Engineering an antibody Fv against a carbohydrate-binding protein

The target is a carbohydrate-binding protein, or possibly one domain of it: MSHYRSNYALVEFGELLADREGALDVPWATFAGDESTEQTFEVPVDGAVDGYVTVQALDVDAYGHEILVNGDPLSGFDIPPASGWQSWMDVMTGATLHEGENTIQVRRDTDSRDAFVVGTVRVNWREPVA

The starting Fv comprises a VH and a VL domain: VH: QVQLQESGPGLVAPSQSLSITCTVSGFSLTSYPVNWVRQPPGKGLEWLGMIFGNGYTQYNSALKSRLSISKDNSKSQVFLKMNSLHTDDTARYYCARMKSSTLDYWGQGTTLTVSS VL: DIVLTQSPASLSASVGETVTITCRASGNIKYLLAWYQQKQGKSPQLLVYYADKLADGVPSRFSGSGSGTQYSLKINSLQPEDFGSYYCQHLKVLPWTFGGGTKLEIK

This is the structural model for those sequences.
């Protein structure tokens, strides 16, 4: 018998990460500067494993951006440079999910001059059943 | 500390296949892309392709039909496979880690000679 | 494909001199350009990324500059350990390409 099930949370940012407001023509996005707002999501049970994120992003020019889960940076943004919207999956390495409220935040590589929008992020994990 | 090390067959006949292994330490293959670059004797550098932390690959379009990159995350190994070898494929082959849109750590390289 | 044209292809200079190596791109690469040093028989080593940021451990006598299609690497007060080959590389669009290299020889 399986003792684990898949679960997920959706986090909506809709935030422009850039060194200045208006760096992209995205009036529908909220300007956030170098760091997004810190968003929260719920993990309903203890013992979550096999975490990963799927990130919706617009107009990424450079690698090196970070995703922080519970304050711990994973890898940088490994999303290939591309014009337009894309969706990219990254494994949750270096961070631990815990029961209750968890946090997620996106940070721009400030050495870069990149400007991009982070849209919806999906956090996935497996959790115990019982 | 970050290290990459390539190993390969050294000498291969034309029309045969190449397999080179890059063994990494000091970082997780799930967190950083790894690139392959080659350098023919006395010449410059040519980017061959890369594999992302999630396993997706990108290739130099000039070589795409002959090239395959894969990895085994649990063994910390990245593999370069190239089919239908020509003498023009004679080069030193490097693997390199990517961070901040650049190749920040390189292996020492392994030499491939394609000769009949 | 974006072609990077380095100049000069080779140069000789004395210890203590200042040299500049240039890299011209066939299309706008914004700032997504890196410089590498390759000493004889060794692998390349990163010097500069994002056109003007020094990699960790690189002496401050190295500096990068440029934007758009024109980029330069400057080496102030050359030291004996600076001779070797220098390559630029862009990471704007695939395929990523390198310049043809500049061989720096010390007199």
């Amino acid at each position: 018998m399986s003792h684990y099930r898949s679960n997920y949370a959706l986090v909506e940012f809709g935030e422009l990460l850039a060194d200045r407001e208006g760096a992209l023509d995205v009036p529908w996005a909220t300007f956030a500067g170098d760091e997004s707002t810190e968003q929260t999501f719920e993990v309903p049970v203890d013992g979550a494993v096999d975490g990963y994120v799927t990130v919706q992003a617009l107009d990424v020019d450079a690698y090196g951006h970070e995703i922080l889960v519970n304050g711990d940076p994973l890898s940088g943004f490994d999303i290939p440079p591309a014009s337009g919207w894309q969706s990219w999956m990254d494994v949750m390495t270096g961070a631990t999910l815990h029961e209750g409220e968890n946090t997620i935040q996106v940070r721009r590589d400030t050495d870069s001059r990149d400007a991009f929008v982070v849209g919806t992020v999906r956090v996935n994990w497996r959790e115990p059943v019982a | 500390q970050v290290q990459l090390q390539e190993s390969g067959p050294g000498l291969v006949a034309p029309s045969q296949s190449l397999s080179i292994t890059c063994t990494v330490s000091g970082f997780s293959l799930t967190s950083y892309p790894v690139n392959w670059v080659r350098q023919p004797p006395g010449k410059g550098l040519e980017w061959l392709g890369m594999i992302f932390g999630n396993g997706y690959t990108q290739y130099n379009s000039a070589l795409k039909s002959r090239l395959s990159i894969s990895k085994d995350n649990s063994k910390s190994q990245v593999f370069l496979k190239m089919n239908s070898l020509h003498t023009d494929d004679t080069a030193r082959y490097y693997c390199a880690r990517m961070k901040s849109s650049t190749l920040d750590y390189w292996g020492q390289g392994t030499t491939l000679t394609v000769s009949s | 494909d974006i072609v990077l044209t380095q100049s000069p292809a080779s140069l000789s200079a004395s210890v203590g001199e200042t040299v500049t190596i240039t890299c011209r791109a066939s299309g706008n690469i914004k700032y997504l350009l890196a410089w590498y040093q390759q000493k004889q028989g060794k692998s390349p080593q990163l010097l500069v990324y994002y056109a003007d940021k020094l990699a960790d451990g690189v002496p401050s006598r190295f500096s990068g500059s440029g934007s758009g299609t024109q980029y330069s690497l400057k080496i102030n007060s050359l030291q004996p350990e600076d001779f070797g080959s220098y390559y630029c590389q862009h990471l704007k669009v695939l395929p990523w390409t390198f310049g043809g290299g500049t061989k720096l020889e010390i007199k």

Antibody residues are marked VH or VL, and numbering runs sequentially along each chain. All structures and binding effects described here are predicted by computation; none comes from an experiment.

The site is made largely of loops and is rich in aspartate. VL faces target D61, A62 and the stretch from D109 to D114. VH also reaches target D109 and lies against W88 and M89 on a strand. Both domains meet target Y63. The starting Fv is the first working design, and each mutant is made from, and compared with, the working design of the moment.

1. VH Y56→F with VL D52→V comes out behind in the prediction. VH Y56 rests against target W88, and VL D52 forms a salt bridge with target R113. The mutations remove a hydroxyl and a charge, but the mutant cannot be placed reliably on the target, and their effects cannot be separated.

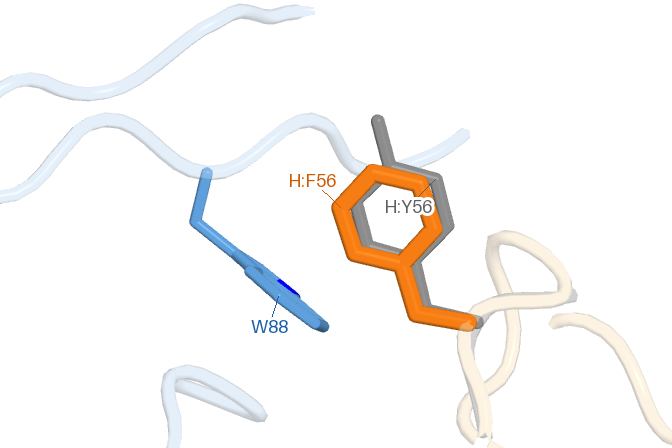
VH Y56→F near target W88, overlaid on the earlier pose, with the old side chain gray, the new one orange and the target blue. Each close-up shows one of several predicted models, with close polar atoms joined by dashes; the text follows the consensus of the predictions, so the two can differ.

2. VH Y56→R with VL K30→H gives a predicted loss. Arginine replaces the ring lying on target W88, while a mostly neutral histidine replaces the lysine paired with target D61. Either could be costly; the new contacts are uncertain.

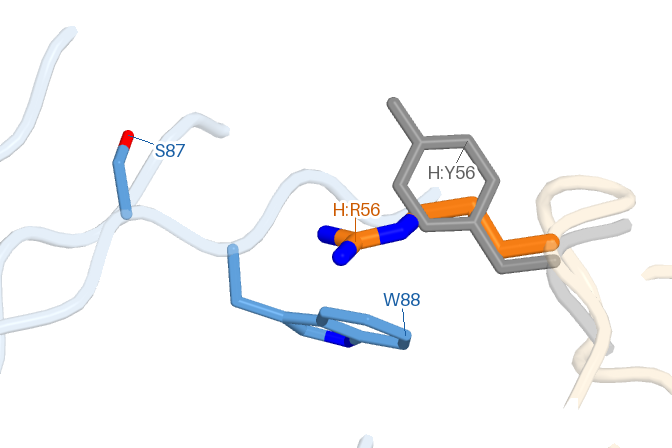
VH Y56→R beside target S87 and W88.

3. With VL D52→K alone, predicted affinity is lower. No dependable binding geometry emerges, but the mutation puts a positive charge where aspartate pairs with target R113, so repulsion is a reasonable inference.

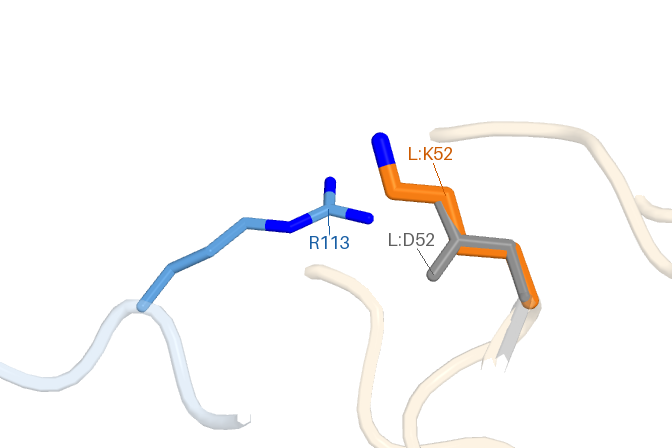
VL D52→K near target R113, overlaid on the earlier pose.

4. VH Y32→F with VL Y50→T falls behind in the prediction. VH Y32 has no persistent contact, whereas VL Y50 lies against target A62, D111 and S112 and hydrogen-bonds to D109 and the Y63 backbone. Threonine is probably too short to do the same, although the paired mutations and an unresolved complex leave this unproven.

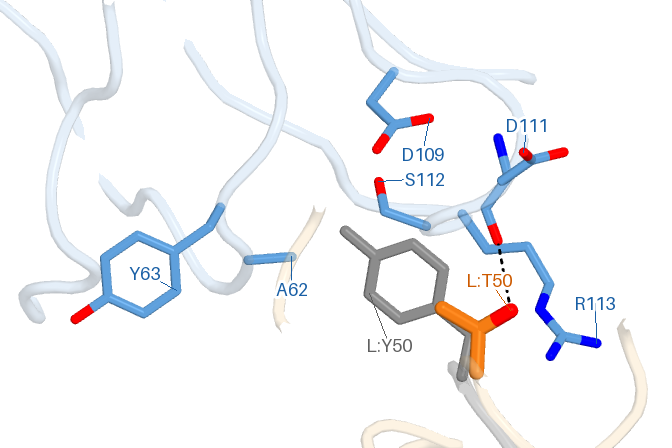
VL Y50→T among target A62, Y63, D109 and D111 to R113.

5. VH S101→V with VL K53→H lowers predicted affinity. Valine lacks the hydroxyl with which serine can bond to the target Y63 backbone, and histidine offers less positive charge than lysine beside target D111. Both explanations are tentative without a trustworthy model of the complex.

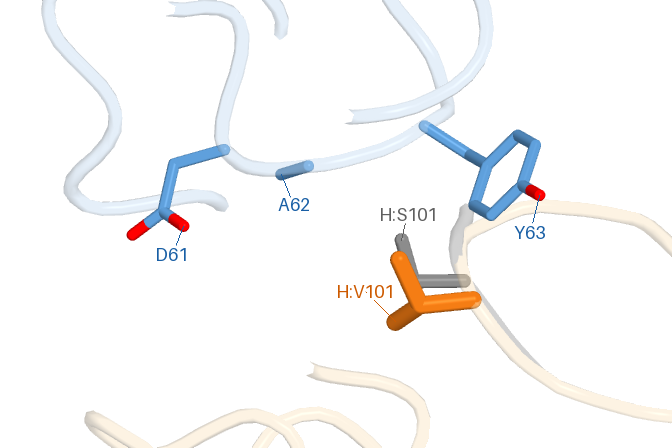
VH S101→V beside target D61, A62 and Y63.

6. VL Y50→H on its own brings a predicted loss. Its contacts cannot be assigned, but the result suggests that a smaller polar ring cannot reproduce tyrosine's packing and its reach to target D109.

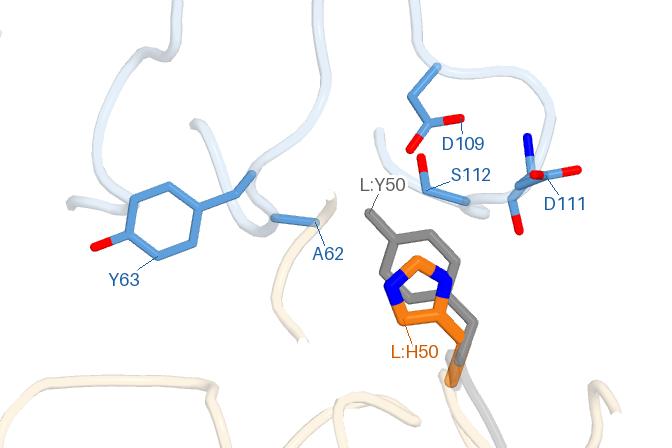
VL Y50→H among target A62, Y63, D109, D111 and S112.

7. VL Y31→W produces a large predicted gain and becomes the working design. Tyrosine lies against target S112 and R113 and hydrogen-bonds to the backbone of R113 and D114. Tryptophan gives up those bonds but extends the packing to target A62 and D114, while VL Y50 gains packing against target D109. Covering this loop surface with a broader ring appears to be worth more than the hydrogen bonds, which must compete with water.

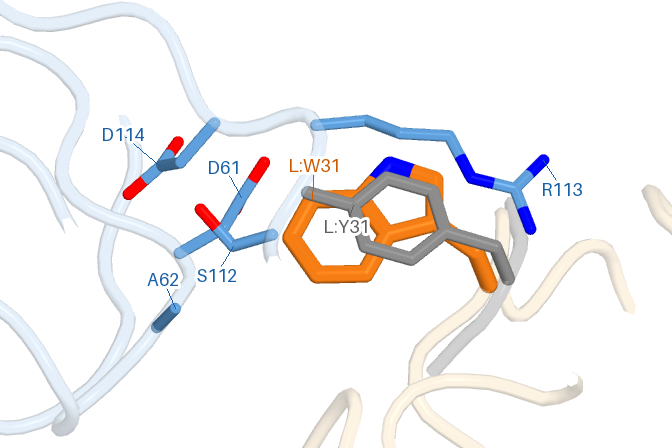
VL Y31→W among target D61, A62 and S112 to D114.

8. VL L32→Q with VL Y50→N comes out far behind in the prediction. The leucine packs against target D61, and the tyrosine spans target A62, D109, D111 and S112. Two polar amides may replace that surface poorly, though the mutant's position is too uncertain to tell.

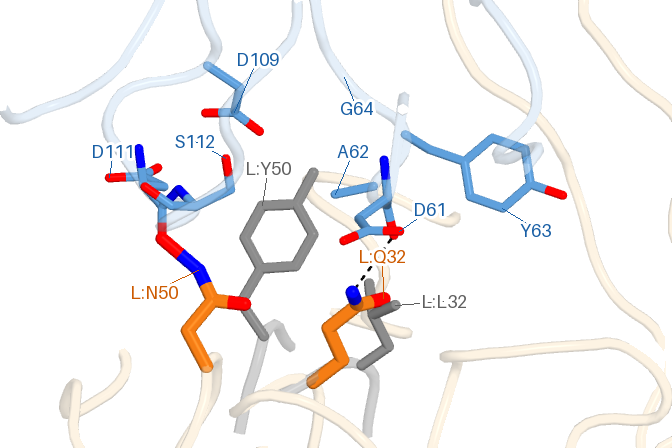
VL Y50→N and VL L32→Q near target D61 to G64, D109, D111 and S112.

9. For VH S28→G with VL Y50→W, predicted affinity is much lower. VH S28 makes no lasting contact, and the new interface is unresolved. Tryptophan may crowd the site and forfeit tyrosine's hydrogen bond to target D109, but glycine could also loosen its own loop.

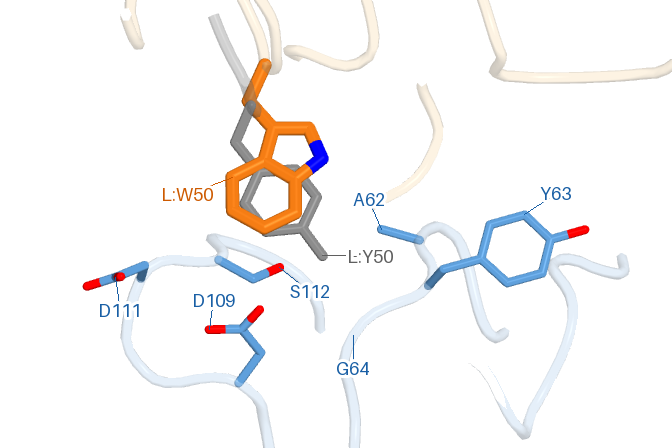
VL Y50→W among target A62 to G64, D109, D111 and S112.

10. VH S31→R with VH M98→Q comes out ahead in the prediction, and both mutations join the working design. VH S31, which by now hydrogen-bonds to target T93, gives way to an arginine that only grazes target S75 and G76. Glutamine merely brushes target Y63, where methionine packs. VH F52 also loses contact with target P80, and VH N54 loses its packing on target W88 and its bond to the M89 backbone. These contacts do not explain the gain.

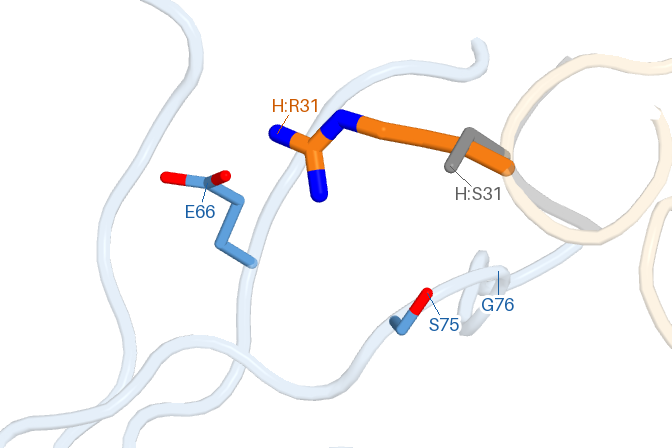
VH S31→R near target E66, S75 and G76, with the earlier Fv overlaid on the new pose.

11. VL A51→G with VL K53→Y causes a large predicted loss. The alanine lies just within reach of target R113, and the lysine rests against target D111. Added flexibility or the loss of positive charge beside an aspartate could be responsible; no reliable structure distinguishes them.

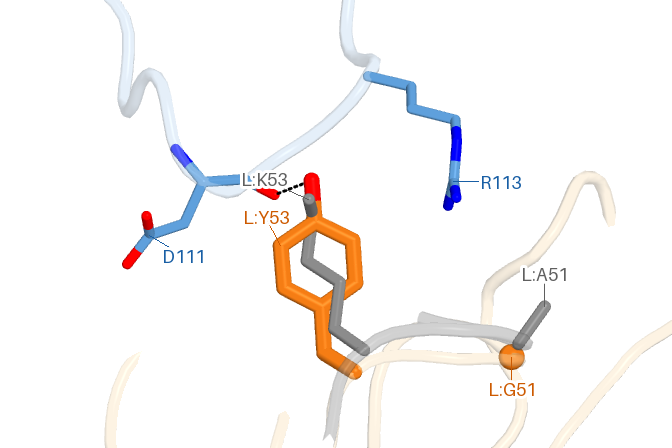
VL K53→Y and VL A51→G beside target D111 and R113.

12. VL D52→S leaves predicted affinity about level, and the working design keeps aspartate. The salt bridge to target R113 dwindles to a marginal contact. The bridge therefore seems dispensable in this background, which suggests that lysine in mutant 3 does more harm than simply removing it.

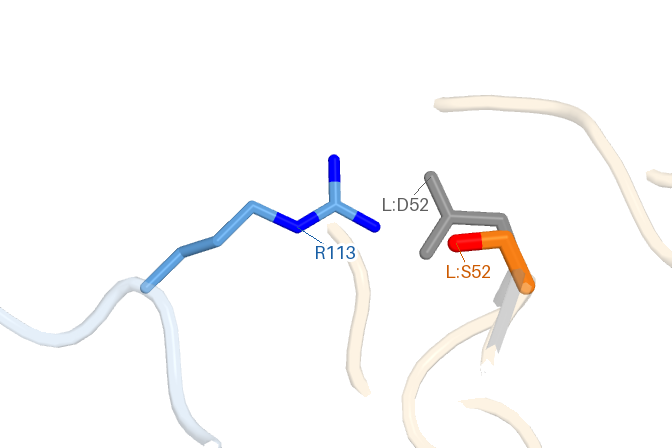
VL D52→S beside target R113.

13. VL L32→I with VL Y50→L falls far behind in the prediction. VL L32 contacts target D61, while VL Y50 now lies on target D111 and S112 and makes a backbone hydrogen bond to R113. Altered branching or the missing ring may spoil the fit, but the new contacts cannot be established.

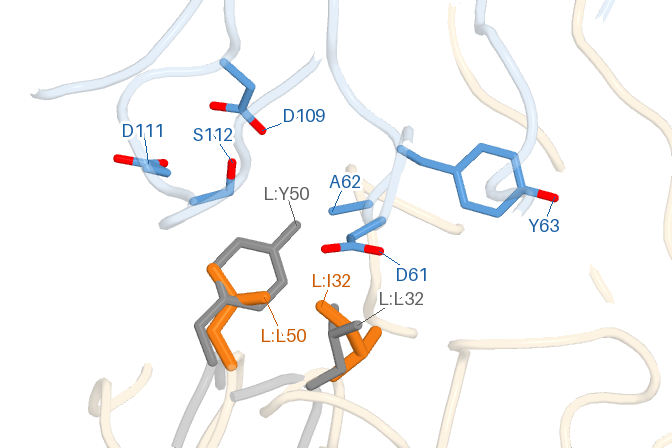
VL Y50→L and VL L32→I near target D61 to Y63, D109, D111 and S112.

14. VH S100→Y with VL L32→K sharply lowers predicted affinity. Tyrosine may be too bulky where serine hydrogen-bonds to target D109. Lysine might be expected to suit target D61, the leucine's neighbor, but any attraction fails to rescue the pair, whose binding geometry remains unclear.

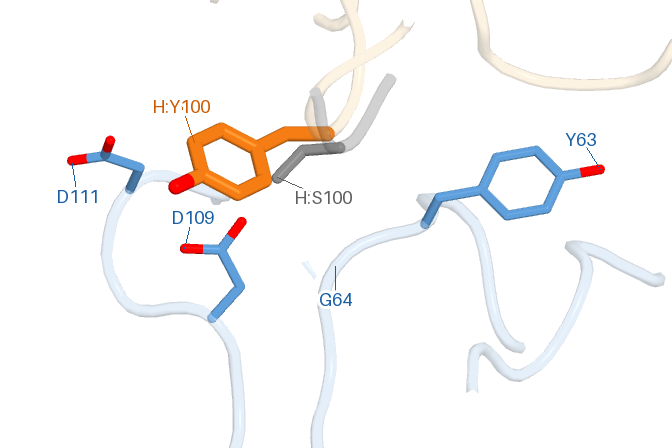
VH S100→Y near target Y63, G64, D109 and D111, overlaid on the earlier pose.

15. VH M50→I with VL D52→Y yields a large predicted loss. The methionine only skims target Y63, and the aspartate pairs with target R113. Since serine is tolerated at VL 52, tyrosine's bulk or isoleucine's branching is a likelier cause than the missing salt bridge, though the modelled complex is too doubtful to check.

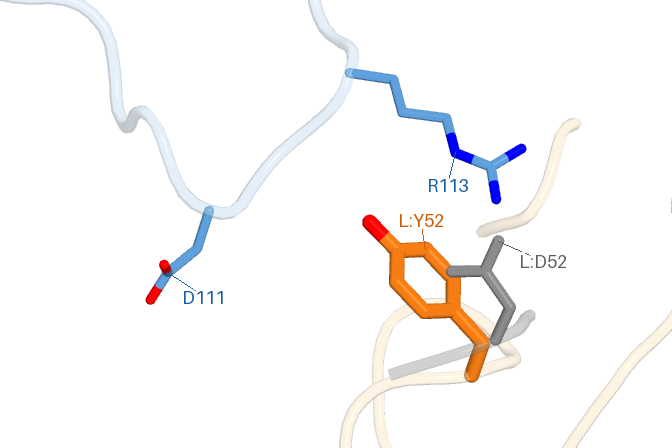
VL D52→Y beside target D111 and R113.

16. VH F52→L with VL K92→R comes out far ahead in the prediction and becomes the working design. Phenylalanine at this stage packs only against target Y63, whereas leucine meets both Y63 and W88. Arginine, like the lysine before it, scarcely reaches target D61. A better fit between the two target rings is plausible, but neither mutation is tested alone.

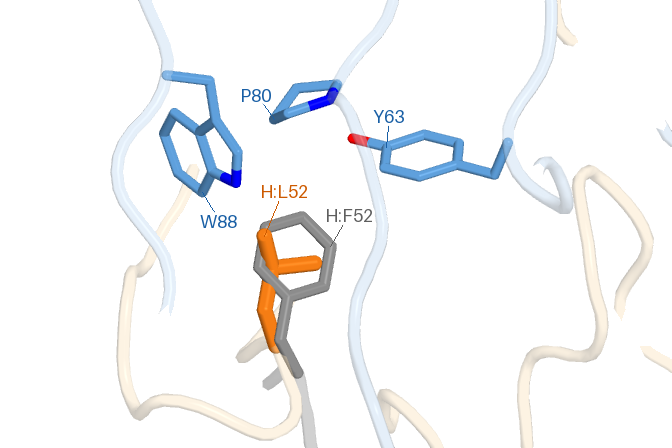
VH F52→L among target Y63, P80 and W88.

The best design overall carries VH S31→R, F52→L and M98→Q with VL Y31→W and K92→R, and its predicted affinity is far higher than that of the starting Fv.

Its sequence is: VH: QVQLQESGPGLVAPSQSLSITCTVSGFSLTRYPVNWVRQPPGKGLEWLGMILGNGYTQYNSALKSRLSISKDNSKSQVFLKMNSLHTDDTARYYCARQKSSTLDYWGQGTTLTVSS VL: DIVLTQSPASLSASVGETVTITCRASGNIKWLLAWYQQKQGKSPQLLVYYADKLADGVPSRFSGSGSGTQYSLKINSLQPEDFGSYYCQHLRVLPWTFGGGTKLEIK

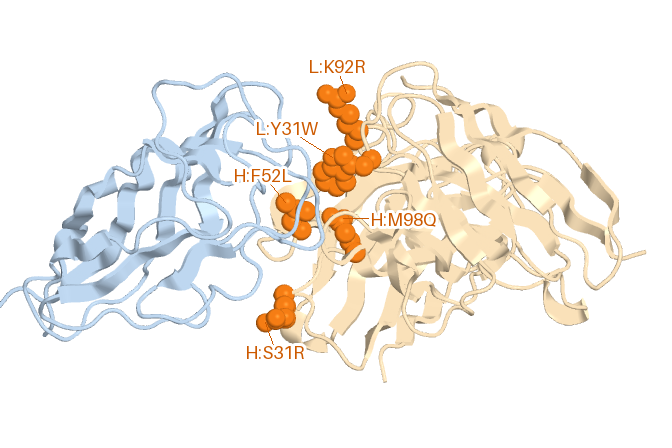
The final complex, with the target pale blue, the Fv pale orange and the mutated side chains as orange spheres.

Against this target, the predictions favor aromatic rings from VL laid across the loops. Tryptophan at VL 31, covering target A62 and S112 to D114, is the one predicted gain traced to a single mutation. Tyrosine is preferred at VL 50, against target D111 and S112: every mutant replacing it falls behind, although only histidine is tested alone. The target's own rings are met by nonpolar surfaces, with VL W96 on Y63, VH Y56 on W88 and VH L52 on both. VH L52 is supported only together with VL R92, as is VH R31 with VH Q98.

Around this packing, the predictions favor keeping small hydrogen-bonding residues at VH S100 and S101, for target D109 and the Y63 backbone. They also favor retaining VL K30 and L32 beside target D61, and VL K53 beside target D111. VL Y49 and VH N54 add modelled hydrogen bonds to target D111 and D90, respectively, but are never varied. VL 52 accepts aspartate or serine opposite target R113. A positive charge there is best avoided, as, on the weaker evidence of paired mutations, are bulky rings at VL 52, VL 53 and VH 100.